# Mutating a minibinder against a ThiamineS protein

The binder covered a largely hydrophobic surface of the ThiamineS protein from Eubacteriales, where two helical stretches, each bearing a glutamate, met a strand methionine and the C-terminal tail.

Target sequence: MQIKIKVTGLLTEYFPVGKGILPLHIEKPLTIKEILKLIPLSHELVMTVLVNGQRQDLSYIPPDEAEIVLISPLAGG

The starting design was a helical minibinder of 84 residues: SAEAERELRREGLLEEFEETFRRMARAIQAGEDLEEILRDFKRRLRRAFAEIEPDPESERLRRKADDLIDFGENVVRRRRAERQ

Computed backbone of the complex, before any changes:
């Protein structure tokens, strides 16, 4: 299945991949916490997770084709 | 102008908030405690907002500062729980 991880703002300084957008293929459904272990970004730097525009916690399992946005404090300003 | 001065003050506060986040991020990556950073930020915030007139833009800044404090306190809380 395919997901897209996106970061904005100050998190881009800590995201190792390009412009803060990471398409990711996973073999099976995973929780947000499990997905974040696949990338070199500490989940402790993330204040809020949006999945397809909806706030979710780390135990949520995103659907196929989900857009996952990782938000730090101070985002949007 | 007075409007320009208010904008400069707001920009200066946002820069201070961003630097505080960067300090927290460095401490998080190093496995270091955030309590001193939080205490310092809360003190500076109280001092900075004592001089600011309440208006919608200053209230947005307060919310951003509160979000940053909550973020840091949540990290401290989670780490204490993991040590238990």
């Amino acid at each position: 299945m395919q997901i897209k991880i996106k970061v904005t703002g100050l998190l881009t300084e800590y995201f190792p991949v390009g412009k803060g957008i990471l398409p990711l293929h996973i073999e099976k459904p995973l929780t947000i916490k499990e997905i974040l272990k696949l990338i070199p970004l500490s989940h402790e730097l993330v204040m809020t997770v949006l999945v397809n525009g909806q706030r979710q916690d780390l135990s949520y399992i995103p659907p196929d084709e989900a857009e996952i946005v990782l938000i730090s404090p101070l985002a949007g300003g | 102008s007075a409007e320009a001065e208010r904008e400069l003050r707001r920009e200066g506060l946002l820069e201070e908030f961003e630097e505080t986040f960067r300090r927290m991020a460095r401490a998080i990556q190093a496995g270091e405690d955030l309590e001193e950073i939080l205490r310092d930020f809360k003190r500076r915030l109280r001092r900075a907002f004592a001089e600011i007139e309440p208006d919608p833009e200053s209230e947005r800044l307060r919310r951003k500062a509160d979000d940053l404090i909550d973020f840091g306190e949540n990290v401290v809380r989670r780490r204490r729980a993991e040590r238990q």

None of these binders was made or assayed, so all structures and binding effects are predictions. A script chose the mutations, and each candidate was built on and compared with the best design so far, the current lead.

## Phe17 to Trp, Lys64 to Phe

Binder Phe17, on helix 1, rested against target Leu74, while Lys64, on helix 3, grazed the target's tail. With both mutated, predicted affinity fell. No reliable pose emerged to show why.

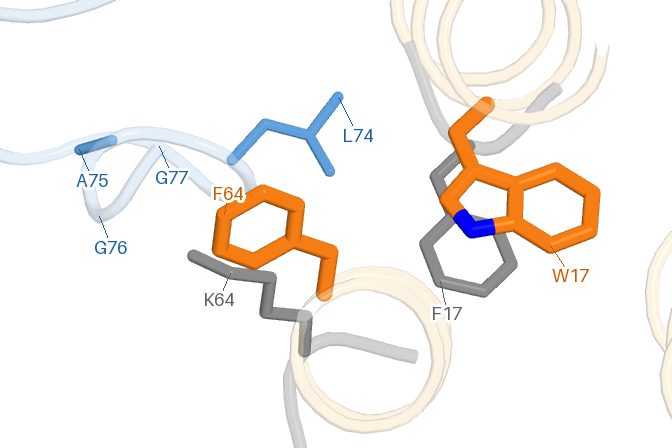
Lys64 to Phe and Phe17 to Trp by target Leu74 through Gly77, with old side chains gray, new ones orange and target residues blue. Each close-up shows one of several predicted models, with close polar atoms joined by dashes; the text goes by what most predictions agree on, which may be fewer bonds.

## Ala25 to Leu, Leu68 to Phe

Binder Ala25 touched target Tyr14, and Leu68 met target Pro73. The calculation strongly disfavored this pair and could not place the binder with confidence. Either larger side chain may have crowded the interface.

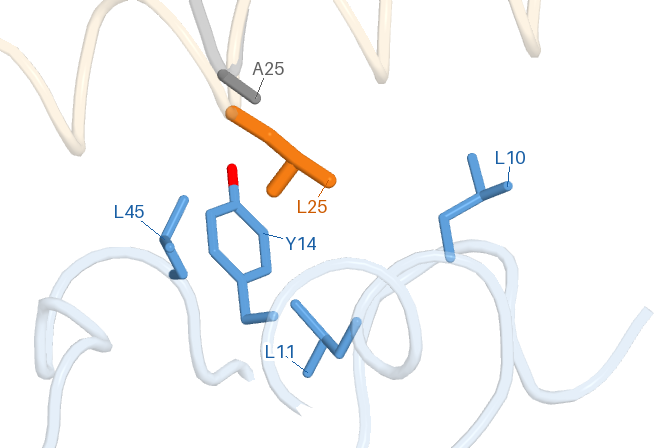
Ala25 to Leu near target Tyr14 and Leu45.

## Val75 to Asn, Arg79 to Tyr

Binder Val75 brushed target Glu44, with which Arg79 formed a salt bridge. Predicted binding was essentially unchanged, and the current lead stayed. Neither new residue made steady contact, but the pose also differed, obscuring the bridge's value.

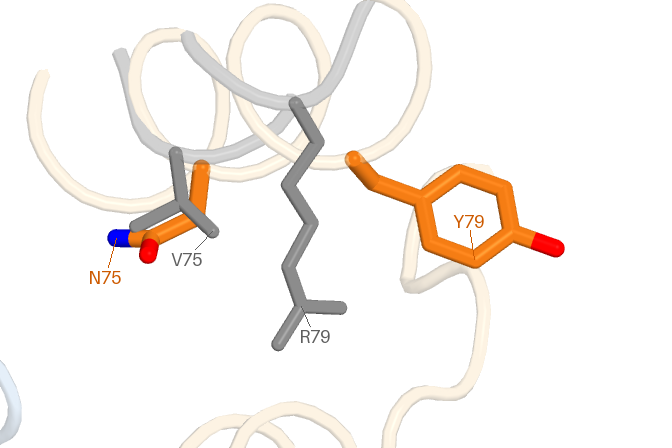
Arg79 to Tyr and Val75 to Asn, with the old binder superposed on the new pose.

## Phe17 to Trp, Lys64 to Phe, Asp67 to Gly, Arg79 to Pro

Binder Phe17 contacted target Leu74 and Arg79 paired with target Glu44; Lys64 and Asp67 skimmed the target's tail and Met47, respectively. Predicted affinity decreased sharply, leaving no dependable pose. Glycine and proline could both have destabilized helix 3.

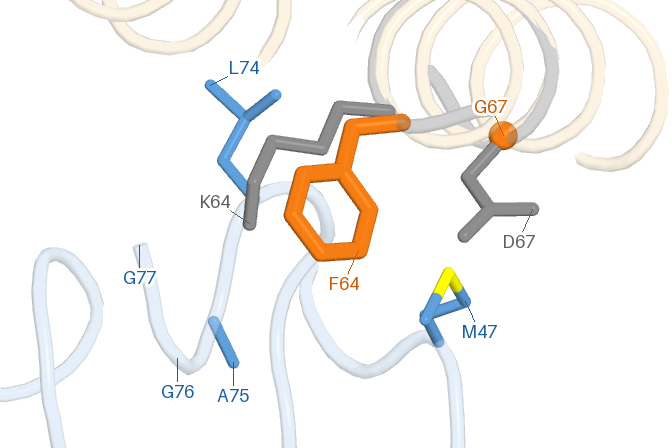
Lys64 to Phe and Asp67 to Gly, overlaid on the earlier pose, near target Met47 and Leu74.

## Phe17 to Trp, Phe21 to Lys, Phe71 to Trp, Val75 to Ala

Binder Phe17 lay on target Leu74, Phe21 on target Leu10 and Pro73, and Phe71 across target Glu44, Leu45, Met47 and Pro73. Val75 just reached that glutamate. Predicted binding was greatly reduced and the pose uncertain. Burying a charged lysine is one plausible cause.

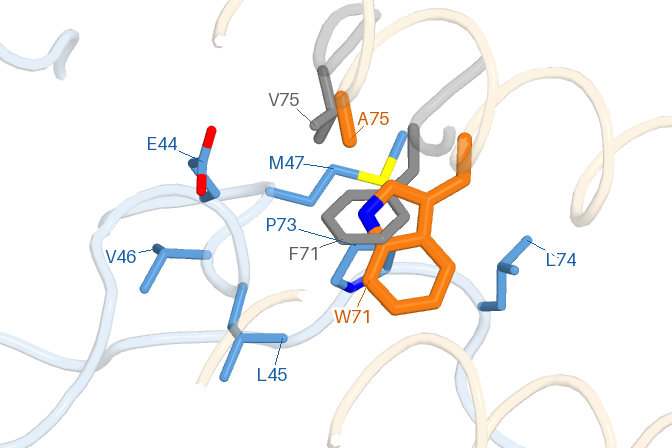
Phe71 to Trp and Val75 to Ala near target Glu44, Met47 and Pro73.

## Glu18 to Lys, Phe71 to Val

Binder Glu18 leaned on target Leu10 and Leu74, while Phe71 spanned the patch around target Met47. Predicted affinity rose, and this candidate became the current lead.

Lys18 kept the same partners, and Val71 retained only target Pro73. Binder Phe21 and Ala25 now reached target Leu45, Ala25 left target Tyr14, and Gln29 hydrogen-bonded to the backbone of target Ser42. The smaller valine may have let helix 1 settle differently, or lysine may have better suited a surface carrying target Glu13.

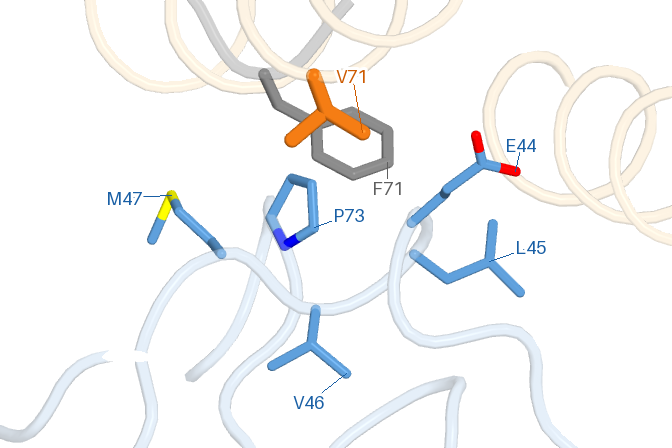
Phe71 to Val near target Leu45, Met47 and Pro73.

## Lys18 to Arg, Ala25 to Val, Ile28 to Leu, Asp67 to Glu

Binder Lys18 touched target Leu10 and Leu74, Ala25 target Leu45, Ile28 target Glu44 and Leu45, and Asp67 target Met47. This set was disfavored by the calculation. Arg18 traded target Leu74 for a hydrogen bond to the target's Gly77 backbone, and Val25 added target Tyr14. However, Leu28 lost target Glu44 and Gln29 lost its hydrogen bond, perhaps outweighing those gains.

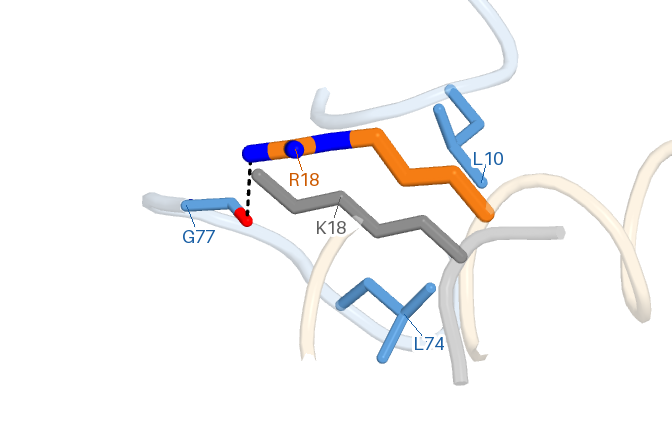
Lys18 to Arg beside target Leu10, Leu74 and Gly77.

## Phe17 to Ser, Arg22 to Glu, Leu68 to Val, Arg79 to Met

Binder Phe17 and Leu68 covered target Leu74 and Pro73, while Arg22 and Arg79 formed salt bridges with target Glu13 and Glu44. Predicted affinity fell steeply, and no clear pose remained. The mutations probably thinned the hydrophobic packing while setting like charges together at target Glu13.

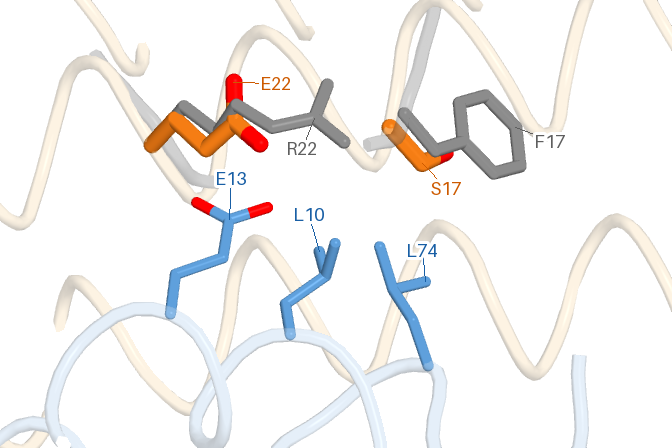
Arg22 to Glu and Phe17 to Ser, overlaid on the earlier pose, near target Glu13 and Leu74.

## Lys18 to Arg, Phe21 to Leu, Arg22 to Lys, Ala25 to Leu

Binder Lys18, Phe21 and Ala25 lined the target's leucine-rich patch, and Arg22 paired with target Glu13. The calculation heavily disfavored this candidate and left its placement unresolved. Each residue kept its charge or hydrophobic character, which suggests that shape mattered here.

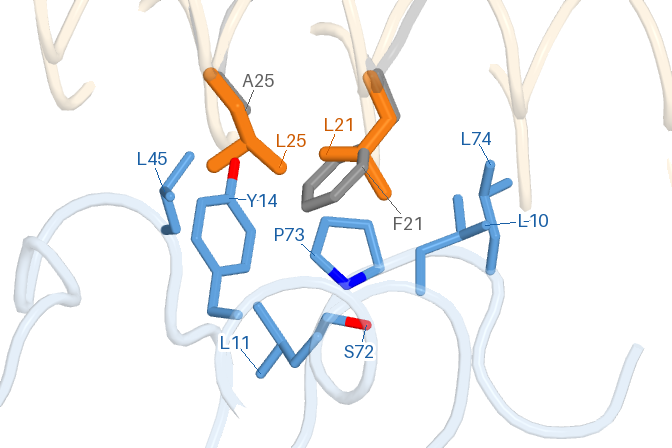
Phe21 to Leu and Ala25 to Leu, overlaid on the earlier pose, near target Leu10 and Leu45.

## Gln29 to Met, Lys64 to Phe

Binder Gln29 bonded to the target's Ser42 backbone and touched its Leu45; Lys64 hardly met the tail. Predicted binding was reduced. Met29 contacted target Tyr14 and Leu45, and Phe64 covered target Leu10 and Pro73 through Ala75. Losing the hydrogen bond, along with binder Phe17's contact with target Leu74, may have cost more than this packing returned.

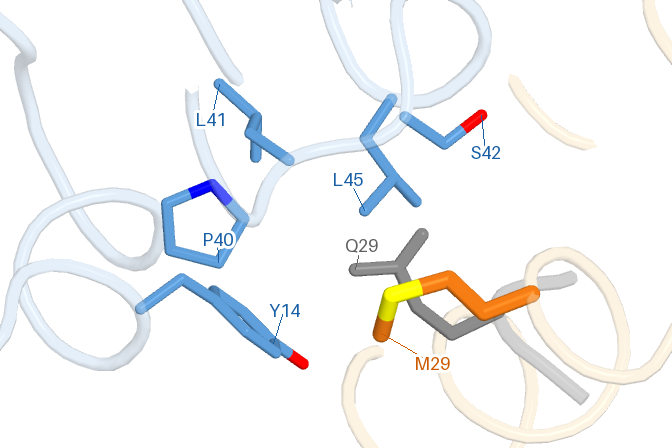
Gln29 to Met near target Tyr14, Ser42 and Leu45.

## Phe21 to Tyr, Val71 to Trp

Binder Phe21 sat among target Leu10, Leu45, Ser72 and Pro73, whereas Val71 reached only that proline. Predicted affinity increased, and both mutations were carried forward.

Tyr21 stayed against target Leu10 and Pro73 and hydrogen-bonded to the backbone of target Leu45. Trp71 bonded to the target's Glu44 backbone while covering its Leu45, Met47 and Pro73. Binder Ala25 regained target Tyr14, though Gln29 released target Ser42. Both rings offer a hydrogen-bond donor on a hydrophobic frame, which probably suited backbone exposed among nonpolar side chains. Trp71 had earlier appeared in a disfavored candidate, but alongside other mutations, including Lys21.

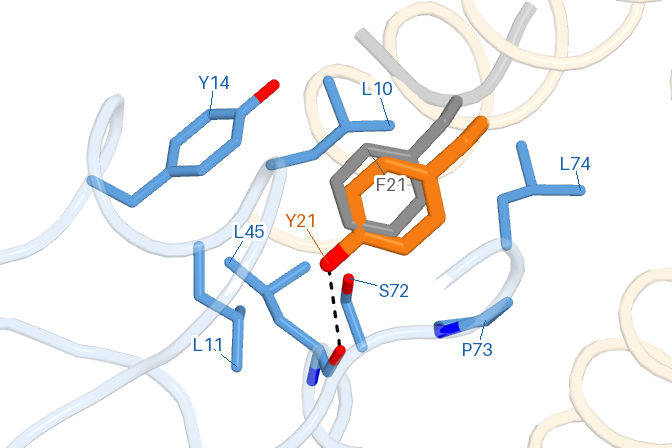
Phe21 to Tyr among target Leu10, Leu45 and Pro73.

## Lys18 to His, Lys64 to Tyr

Binder Lys18 lay against target Leu10 and Leu74, with Lys64 at the tail's edge. There was a large fall in predicted affinity. His18 kept both partners, and Tyr64 lay along the tail, bonding to the backbone of target Gly77. These contacts do not explain the loss.

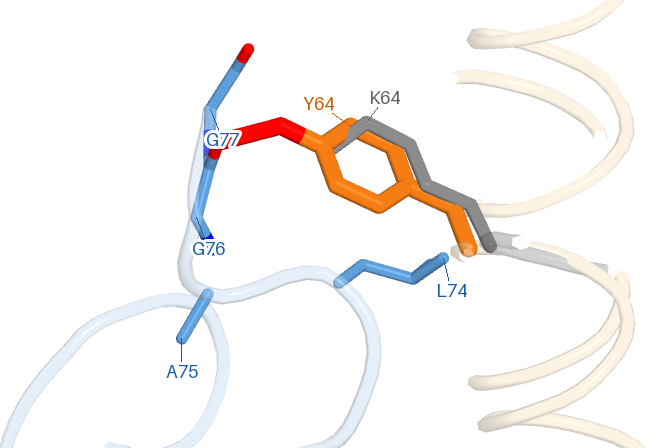
Lys64 to Tyr beside target Leu74 through Gly77.

## Lys18 to Glu, Tyr21 to Phe, Arg63 to Glu, Trp71 to Phe

Binder Tyr21 and Trp71 bonded to the target backbone, Lys18 touched target Leu10 and Leu74, and Arg63 had no steady partner. Predicted binding was much reduced. Packing largely survived, but phenylalanine could supply neither hydrogen bond. Added negative charge near an acidic surface may also have hurt.

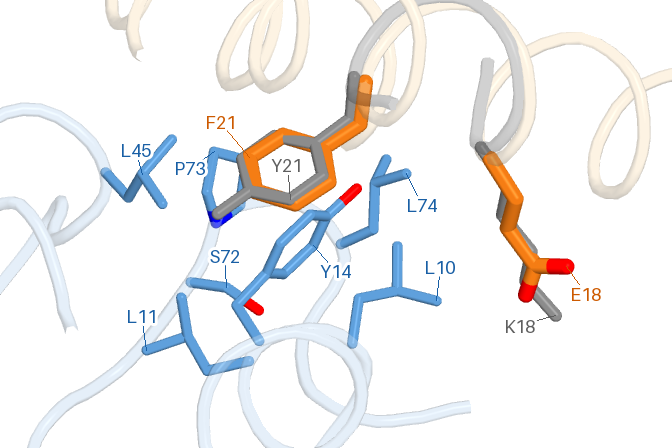
Tyr21 to Phe and Lys18 to Glu near target Leu10, Leu45 and Leu74.

## Leu14 to Ile, Tyr21 to Met, Val75 to Ile, Glu82 to Asp

Of these binder residues, only Tyr21 was firmly engaged. Val75 and Glu82 grazed target Glu44 and Lys33, and Leu14 made no lasting contact. Predicted affinity decreased markedly, with no trustworthy pose. Removing the tyrosine's ring and hydroxyl seems the likeliest cause.

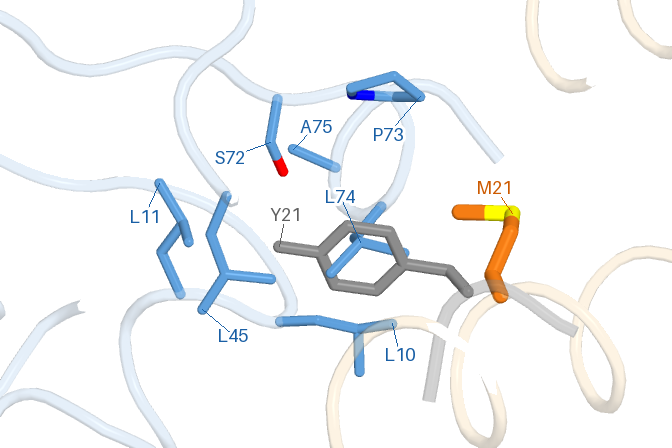
Tyr21 to Met near target Leu10, Leu45 and Pro73.

## Arg44 to Glu, Leu45 to Ala, Asp67 to Glu, Arg78 to Glu

The binder's own Arg44 and Leu45, on helix 2, and its Arg78 had no steady target contacts, while Asp67 skimmed target Met47. The calculation favored this candidate, making it the current lead.

Glu67 rested on target Met47 and hydrogen-bonded to the backbone of target Leu74, and binder Arg22 added packing against target Glu13. The other mutated residues stayed out of contact. Glutamate's extra methylene plausibly supplied the reach at position 67, although that mutation was never tried alone.

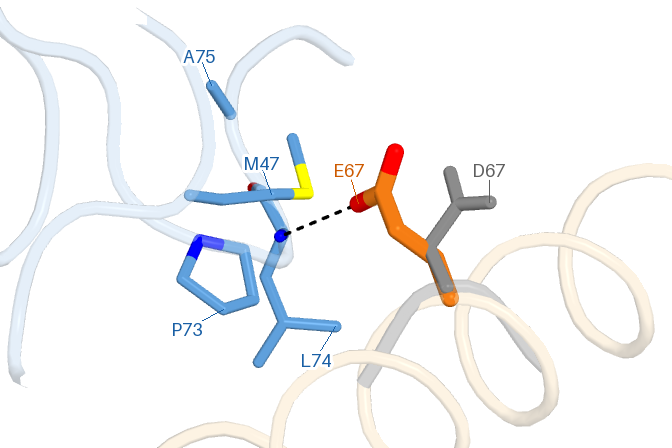
Asp67 to Glu beside target Met47 and Leu74.

## Glu11 to Arg, Tyr21 to Phe, Glu35 to Ser, Trp71 to Phe

Binder Glu11 and Glu35 lacked stable target partners, while Tyr21 and Trp71 held the backbone of target Leu45 and Glu44. Predicted affinity fell. The phenylalanines preserved the packing without the hydrogen bonds, again suggesting that those bonds mattered. Binder Gln29 also lost a contact with target Tyr14.

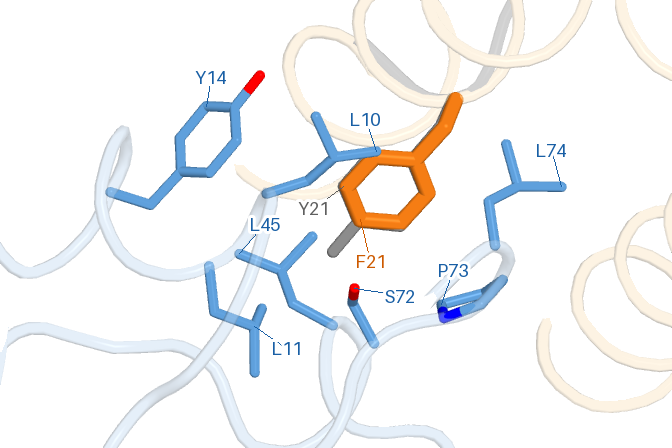
Tyr21 to Phe near target Leu10, Tyr14 and Leu45.

## Tyr21 to Phe, Lys64 to Phe

Binder Tyr21 bonded to the backbone of target Leu45, and Lys64 by now to that of target Gly76. The pair was strongly disfavored by the calculation. Both bonds vanished, and although Phe64 lay along the tail, binder Leu68 lost target Leu74. Nonpolar contact apparently could not replace what was removed.

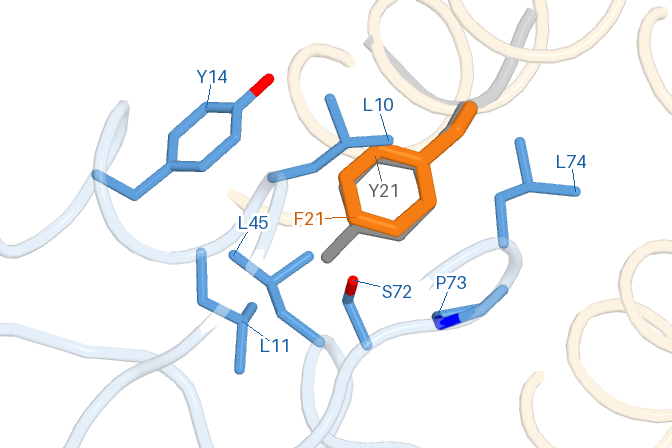
Tyr21 to Phe beside target Leu45 and Pro73.

## Arg22 to Phe, Ala25 to Leu, Gln29 to Met, Glu67 to Met

Binder Arg22 paired with target Glu13, Ala25 and Gln29 shared target Tyr14, and Glu67 engaged target Met47 and Leu74. Predicted binding was severely reduced, and the binder had no convincing placement. Lost polar interactions and crowding at position 25 could each have contributed.

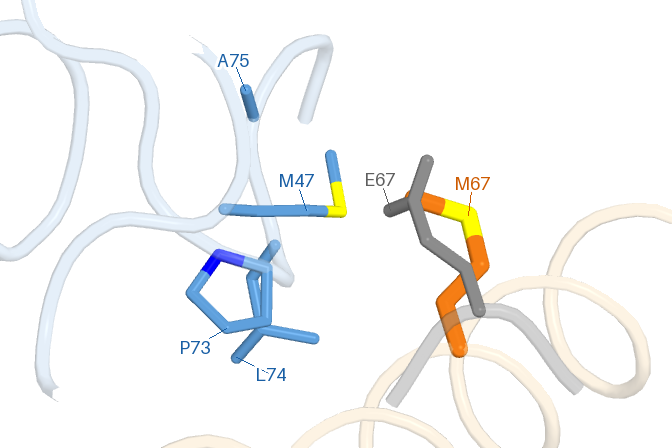
Glu67 to Met near target Met47 and Leu74.

## Glu67 to Phe, Arg79 to Leu

Binder Glu67 held the target's Leu74 backbone, and Arg79 bridged to target Glu44. Predicted affinity decreased substantially. Phe67 found no steady partner, Leu79 only brushed target Glu44, and Leu68 left target Pro73. Helix 3 had probably lost useful polar anchors.

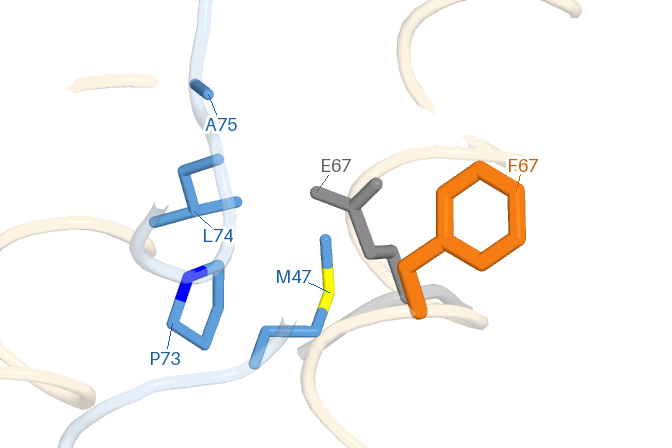
Glu67 to Phe near target Met47, Pro73 and Leu74.

## What the predictions favor at this surface

The best design came from the candidate that combined binder Glu44, Ala45, Glu67 and Glu78 with the inherited Lys18, Tyr21 and Trp71. Its predicted binding was greatly improved over the start, and its interface was modelled with confidence.

Final sequence: SAEAERELRREGLLEEFKETYRRMARAIQAGEDLEEILRDFKREARRAFAEIEPDPESERLRRKADELIDWGENVVRERRAERQ

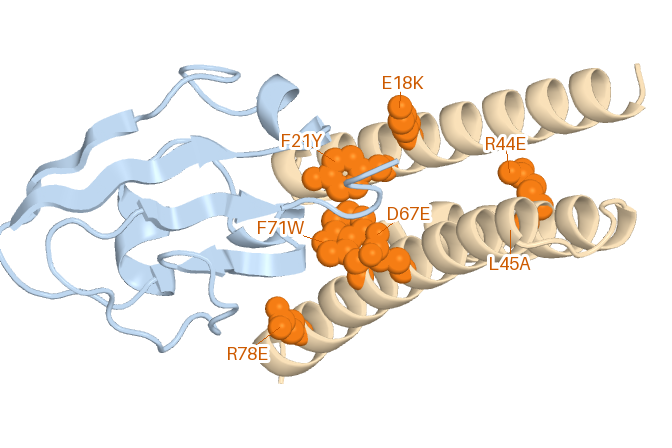
The final complex, with the target pale blue, the binder pale orange and side chains that differ from the start as orange spheres.

The predictions favored aromatic hydrogen-bond donors at the center: Tyr21 and Trp71 covered the target's Leu10, Leu45, Met47 and Pro73 while bonding to its backbone. Around them, hydrophobic Phe17 and Leu68 met the tail, and Ile28 and a small Ala25 met target Leu45. At the rim, the favored design used long charged side chains: Lys18 against target Leu10, Arg22 and Arg79 opposite target Glu13 and Glu44, and Lys64 and Glu67 bonding to the tail's backbone.

The calculation disfavored candidates with leucine at binder position 25, an aromatic at 64, a hydrophobic residue at 67, or replacements for Phe17, Tyr21 or Arg22. Because mutations always came in groups, these preferences remain inferences. Extra hydrophobic bulk tended to lower predicted affinity when it came at the expense of hydrogen bonds or salt bridges.